Swapping side chains on a minibinder for a bacterial DUF559 protein

The target, a bacterial DUF559 domain-containing protein or possibly one domain of it: MSEPSSLERTFTFYWRALADGLPEPERECRFASPRRWRFDFAWPAQRVAVECDGGTYSGGRHTRGDGYRRDAEKLNAASALGWRVFRVTADMLRDDPHGVVDMVRAAVERREGDGRF

The starting design, a minibinder of 80 residues: DEEIDYKLLRKFHNIFKALKKAFIEDGEIEEEVRKAGVRELKRLRKQAKKRSPELGALFKRFIKKIKKPEDFLDALEEVQ

A model of the two together, with the target as the first chain:
């Protein structure tokens, strides 16, 4: 059972508050079966994802060494599959939550079918 | 200028409404989420104060009401 971090809960709050009329994201979305990689938030129809960097200050070791390589492999695979992945840090959401949501909202509003017409 | 003031009101209203929903409709809100919402409302108030002392004062009044969930309904209607 996965519990969302404080950063993930804060992003959910701002998405609900600021992206009214757009779909709720899928949580813990697998995108490269049989790999066990998951996005924190995903809009699969638009191939948009958000990764919350909530462990940055609790474990610097996780952002270096094997953690860095694993993250890079995951993001490269997502990019190769056509995903637009946004990384959101606690600082970004603290300093400019409206800007963070606007960035993701613009990508979600560009639905593959809708954006062509 | 009225377009910018309207955007500030809309942003404030949306965050305030989400906080109201979390306090009243869901019965609980995580403290860190509440603090984040309050912090953003205060940031918007500072921007509003630069645009209009009246708008800043209005936002300040509603921020004070966030501490009492029973007052949220009245505050929401005043923002409109």
């Amino acid at each position: 059972m996965s519990e969302p971090s404080s950063l993930e809960r804060t992003f959910t709050f701002y998405w609900r508050a600021l992206a009214d009329g757009l779909p709720e994201p899928e949580r813990e979305c697998r995108f490269a079966s049989p790999r066990r990689w998951r996005f924190d938030f995903a809009w699969p129809a638009q191939r948009v994802a958000v990764e919350c960097d909530g462990g940055t200050y609790s474990g610097g070791r996780h952002t270096r060494g094997d953690g860095y390589r694993r993250d890079a492999e995951k993001l490269n695979a997502a990019s190769a599959l056509g995903w637009r992945v946004f990384r959101v840090t606690a600082d970004m959401l603290r300093d400019d939550p409206h800007g963070v949501v606007d960035m993701v909202r613009a990508a979600v509003e560009r639905r593959e079918g809708d954006g062509r017409f | 200028d009225e377009e910018i003031d309207y955007k500030l009101l809309r942003k404030f209203h949306n965050i305030f409404k989400a906080l109201k929903k979390a306090f009243i409709e869901d019965g609980e809100i995580e403290e860190e989420v509440r603090k984040a919402g309050v912090r953003e409302l205060k940031r918007l108030r500072k921007q509003a104060k630069k645009r209009s002392p009246e708008l800043g004062a209005l936002f300040k009044r509603f921020i004070k009401k966030i501490k009492k969930p029973e007052d949220f309904l009245d505050a929401l209607e005043e923002v409109q």

The site on the target was mostly helical. S6, R9, T10, F13, Y14, R16, A17 and L18 formed one stretch, and L93, R94, P97 and H98 another, with P4, D20 and E24 in loops. It thus offered aromatic and aliphatic surface mixed with polar and charged groups. Every structure described here, and every gain, loss or tie, was computed rather than measured.

The first step, E40->R in the binder's second helix, ranked worse than the starting design. The swap reversed a charge, but neither the start nor the variant could be placed on the target with confidence, so no contact explained the drop.

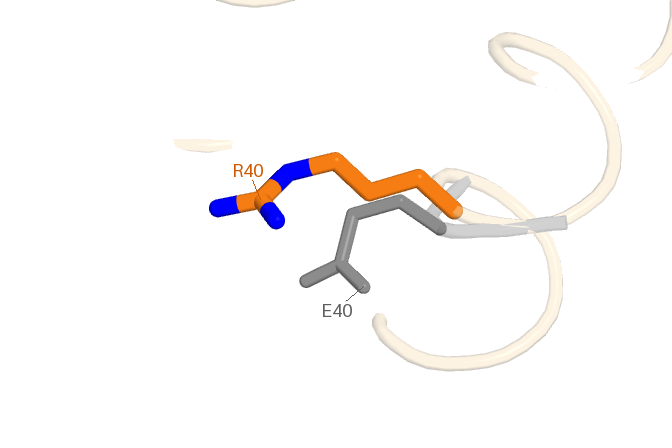
E40->R, with the old binder laid onto the new pose and no target residue near enough to draw; in the close-ups the old side chain is gray, the new one orange and target residues blue. In every panel, a dashed line is a polar contact in that particular model; the text follows the consensus of the predictions, so the two can differ.

V33->F, in the same helix, gave a predicted loss. It put a bulky aromatic ring in place of a compact branched side chain, and the binding mode remained uncertain.

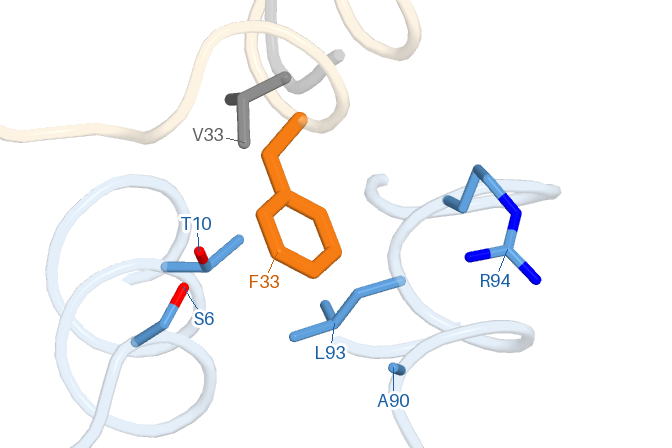
V33->F, with the old binder laid onto the new pose, shown with target S6, T10, A90, L93 and R94.

In the first helix, I15->Q was inferior by the score. Trading a hydrocarbon for a polar amide may have removed useful hydrophobic surface, although there was no reliable pose in which to check.

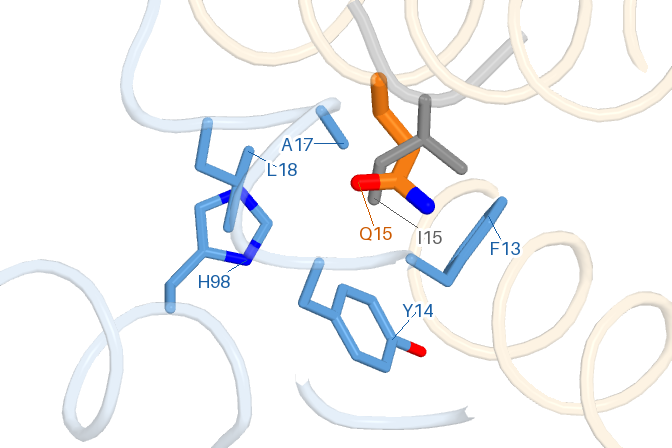
I15->Q with target F13, Y14, A17, L18 and H98.

One turn along, A18->M also ranked worse. Methionine is longer and more flexible than alanine, but the model still did not settle on a placement, and the cause stayed open.

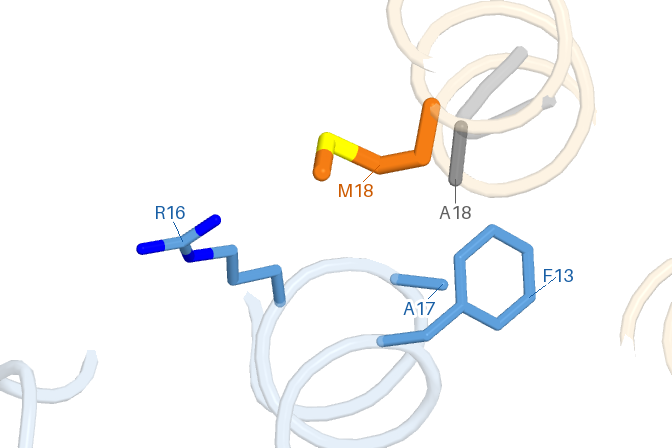
A18->M with target F13, R16 and A17.

A36->P brought a predicted loss. There were again no trustworthy contacts to compare. Proline lacks the backbone NH that a helix uses for hydrogen bonding, so it plausibly disturbed the second helix.

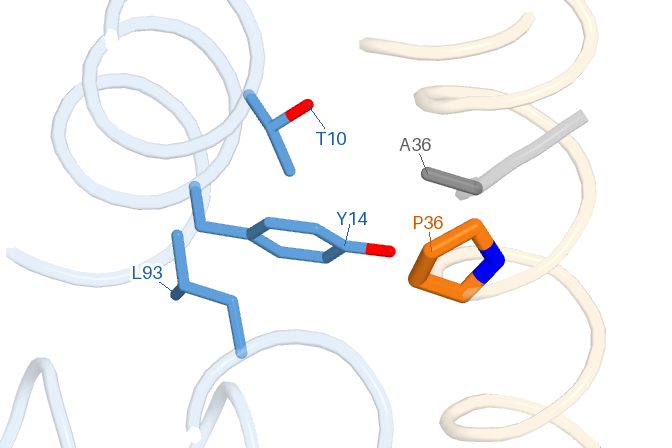
A36->P with target T10, Y14 and L93.

Next door, G37->Y scored as inferior to the start. A large ring where there had been no side chain could have caused crowding, but the pose was too uncertain to say. The starting design remained the running best.

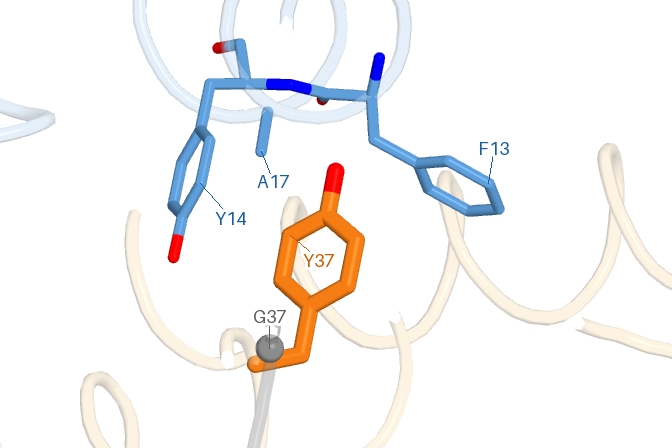
G37->Y with target F13, Y14 and A17.

D26->H, at the end of the first helix, produced a large predicted gain. The binder now had a credible pose, in which its H26 lay against target R9. An aspartate might have seemed the natural partner for an arginine, but an imidazole offers a flat surface that can rest against it, and is less costly to shield from water than a carboxylate. That may have helped, though one contact need not account for the whole change. H26 was carried forward in the new running best.

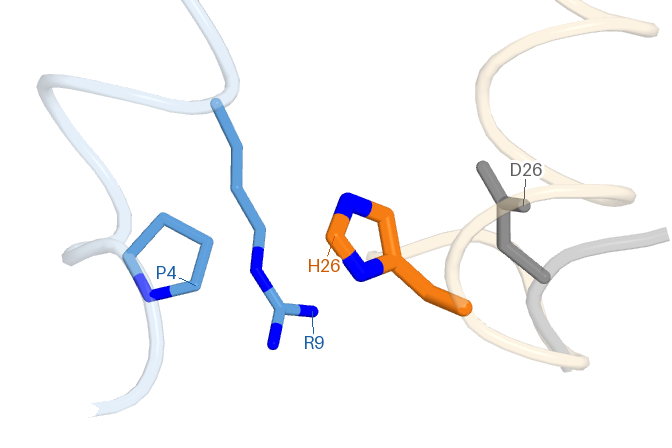
D26->H, with the old binder laid onto the new pose, shown with target P4 and R9.

E32->D, in the second helix, ranked far worse than this new running best. Binder E32 had only grazed target S6 and T10, whereas the shorter aspartate made a hydrogen bond to S6, and binder E30 gained a salt bridge with target R9. Farther away, however, binder N14 lost its hydrogen bond to target D20, and binder E40 came off target Y14. I read this as a shift of the whole binder that the new polar contacts did not repay. Aspartate's weaker preference for helices may have contributed.

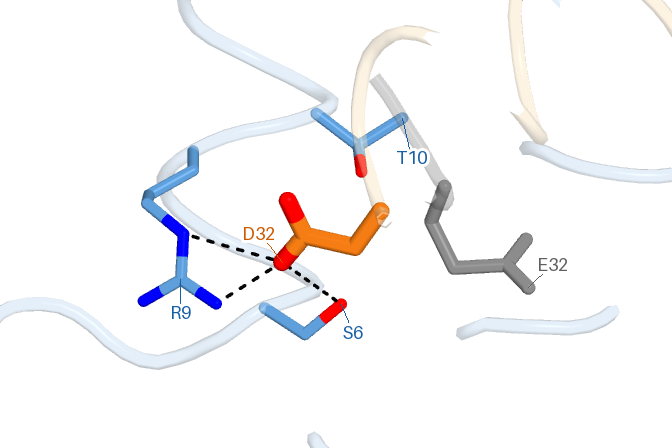
E32->D with target S6, R9 and T10.

With V33->D the predicted loss was large. Binder V33 had nestled against target R9 and F13, while the aspartate kept no lasting contact, even with an arginine nearby. Binder I15 also lost its contact with F13, and binder E30 lost both its hydrogen bond and its packing with target S6. Together with the earlier phenylalanine, tried before there was a reliable pose, this suggested a position suited to a nonpolar side chain of modest size.

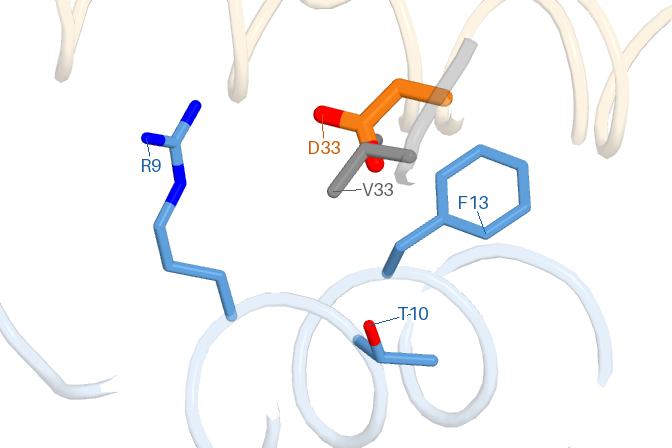
V33->D with target R9, T10 and F13.

R43->G, farther along the second helix, left the ranking about where it was. Binder R43 had hydrogen-bonded to target H98, and glycine made no persistent contact. The bond was apparently dispensable, perhaps because a flexible arginine gives up much freedom to form it. The running best kept R43.

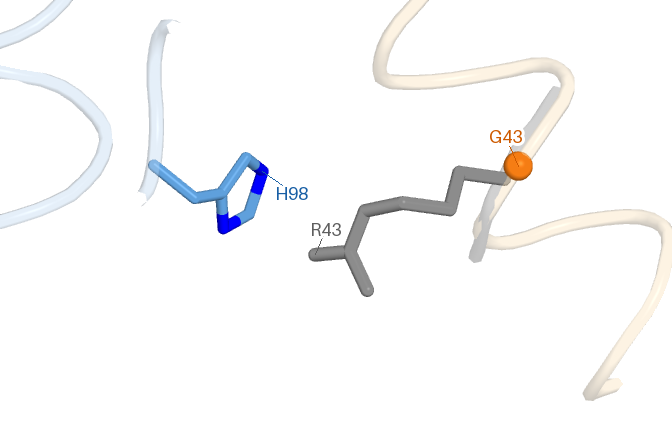
R43->G with target H98.

Back in the first helix, A22->V was far inferior by the score. Alanine and valine both only brushed target R16, so the local contact explained little. Elsewhere, the salt bridge between binder E30 and target R9 appeared again, and binder R39 lost its hydrogen bond to target Y14. A branched side chain may have sat poorly in this helix and nudged the binder, but that was only a guess.

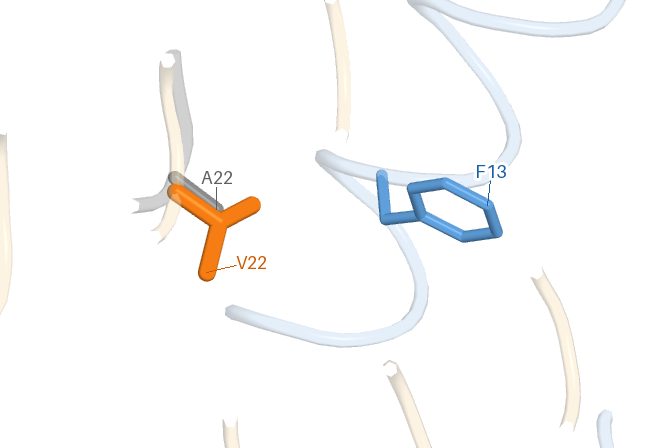
A22->V with target F13.

A36->D ranked far worse. Binder A36 had fitted against the rings of target F13 and Y14, and with aspartate there the model no longer placed the binder reliably. Burying a charge against aromatic rings is costly. Since proline had also lost here, the position seemed to want a small nonpolar residue that supports a helix.

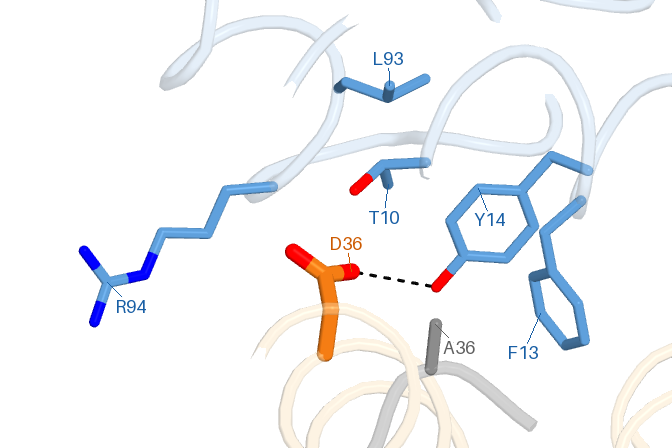
A36->D with target T10, F13, Y14, L93 and R94.

One turn farther on, R39->V made no appreciable difference to the score. The arginine's hydrogen bond to target Y14 disappeared, and valine found no regular partner on the target. This suggested that losing the same bond had not been the main trouble with A22->V. The swap was not kept.

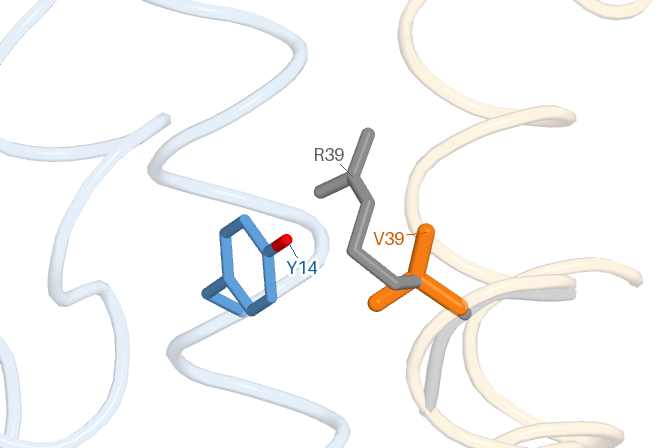
R39->V with target Y14.

I63->A, in the binder's third helix, gave a predicted gain. Neither side chain had any sustained contact with the target, but binder N14 now also leaned against target A17. The effect was presumably indirect, with the smaller residue letting the binder's helices settle a little differently; the contacts did not show how. A63 joined H26 in the running best.

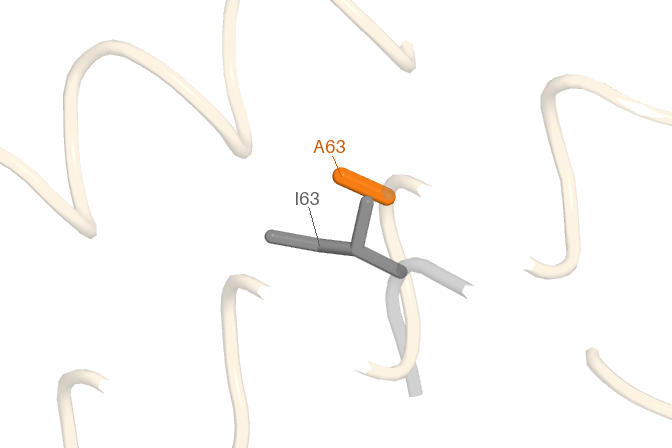
I63->A, with no target residue near enough to draw.

On that background, E40->K caused a large predicted loss. Binder E40 had rested against target Y14 and H98 and hydrogen-bonded to H98, and with lysine the pose became uncertain. A carboxylate can accept a hydrogen bond from histidine, which a charged lysine cannot, so the swap probably removed a well-matched partner.

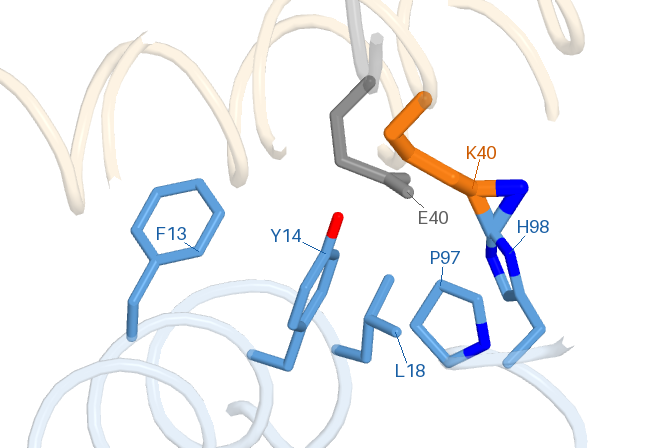
E40->K with target F13, Y14, L18, P97 and H98.

K20->R, in the first helix, ranked about level with the running best. The charge was preserved and neither residue held a contact with the target, which fitted a neutral result. K20 stayed.

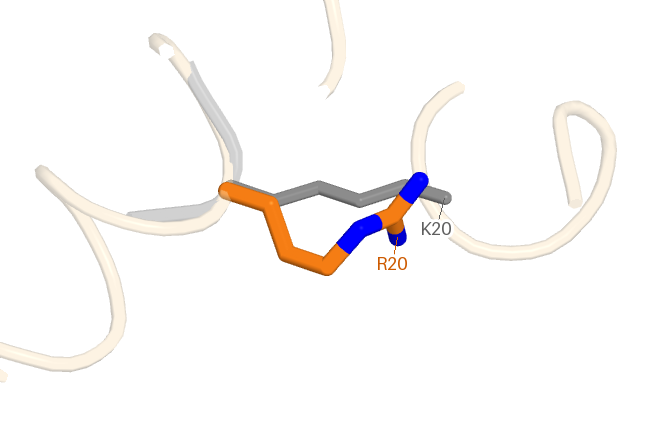
K20->R, with no target residue near enough to draw.

E40->H was far inferior by the score. The glutamate's contacts with target Y14 and H98 again gave way to an unreliable pose. Histidine is mostly uncharged, so added positive charge alone was an unlikely explanation for the losses here. Arginine, lysine and histidine all lacked the carboxylate, which pointed to the glutamate's charge and shape as what mattered.

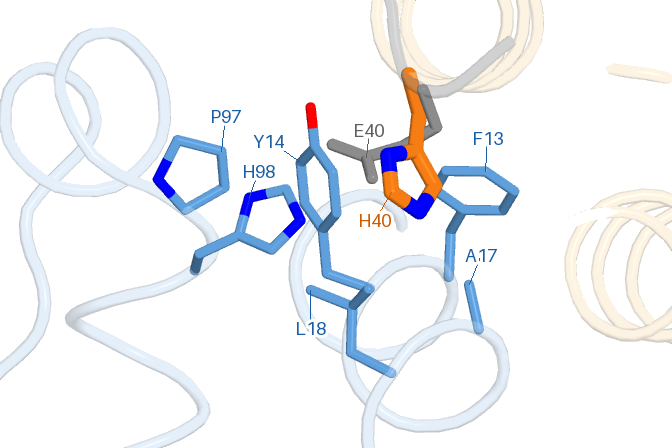
E40->H with target F13, Y14, A17, L18, P97 and H98.

The best design overall carried D26->H/I63->A. It ranked far better than the start and had a confidently predicted interface.

Its sequence: DEEIDYKLLRKFHNIFKALKKAFIEHGEIEEEVRKAGVRELKRLRKQAKKRSPELGALFKRFAKKIKKPEDFLDALEEVQ

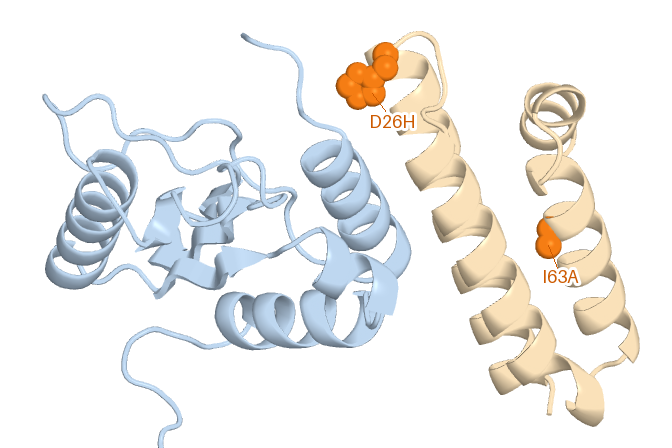
The whole final complex, with the target pale blue, the binder pale orange and the side chains that differ from the start as orange spheres.

The predictions favored a binder that covered target F13 with closely fitting nonpolar side chains from two helices: I15, A18 and L19 from the first, and V33 and A36 from the second, with A36 also meeting target Y14. On one side they favored histidine at binder position 26, against target P4 and R9. On the other they favored glutamate at 40, against target Y14 and H98. Away from the interface, alanine was preferred to isoleucine at 63.

Polar contacts completed the modelled interface. Binder E25 formed a salt bridge with target R16, binder E28 with target R9, and binder K21 with target E24, although K21 also lay close to the like-charged R16. Binder N14 hydrogen-bonded to target D20, and binder E30 to target S6. None of these binder residues was swapped, so their individual worth remained unknown. The hydrogen bonds from binder R39 and R43 could each be given up at little predicted cost.

The predictions argued against aspartate at 33 or 36, against replacing E40 with arginine, lysine or histidine, and against even the modest swaps A22->V and E32->D. On weaker structural evidence, they also disfavored extra bulk at 18, 33 and 37, glutamine at 15 and proline at 36. On this target, keeping the fit around F13 and Y14 appeared to count for more than adding a hydrogen bond or salt bridge at the edge.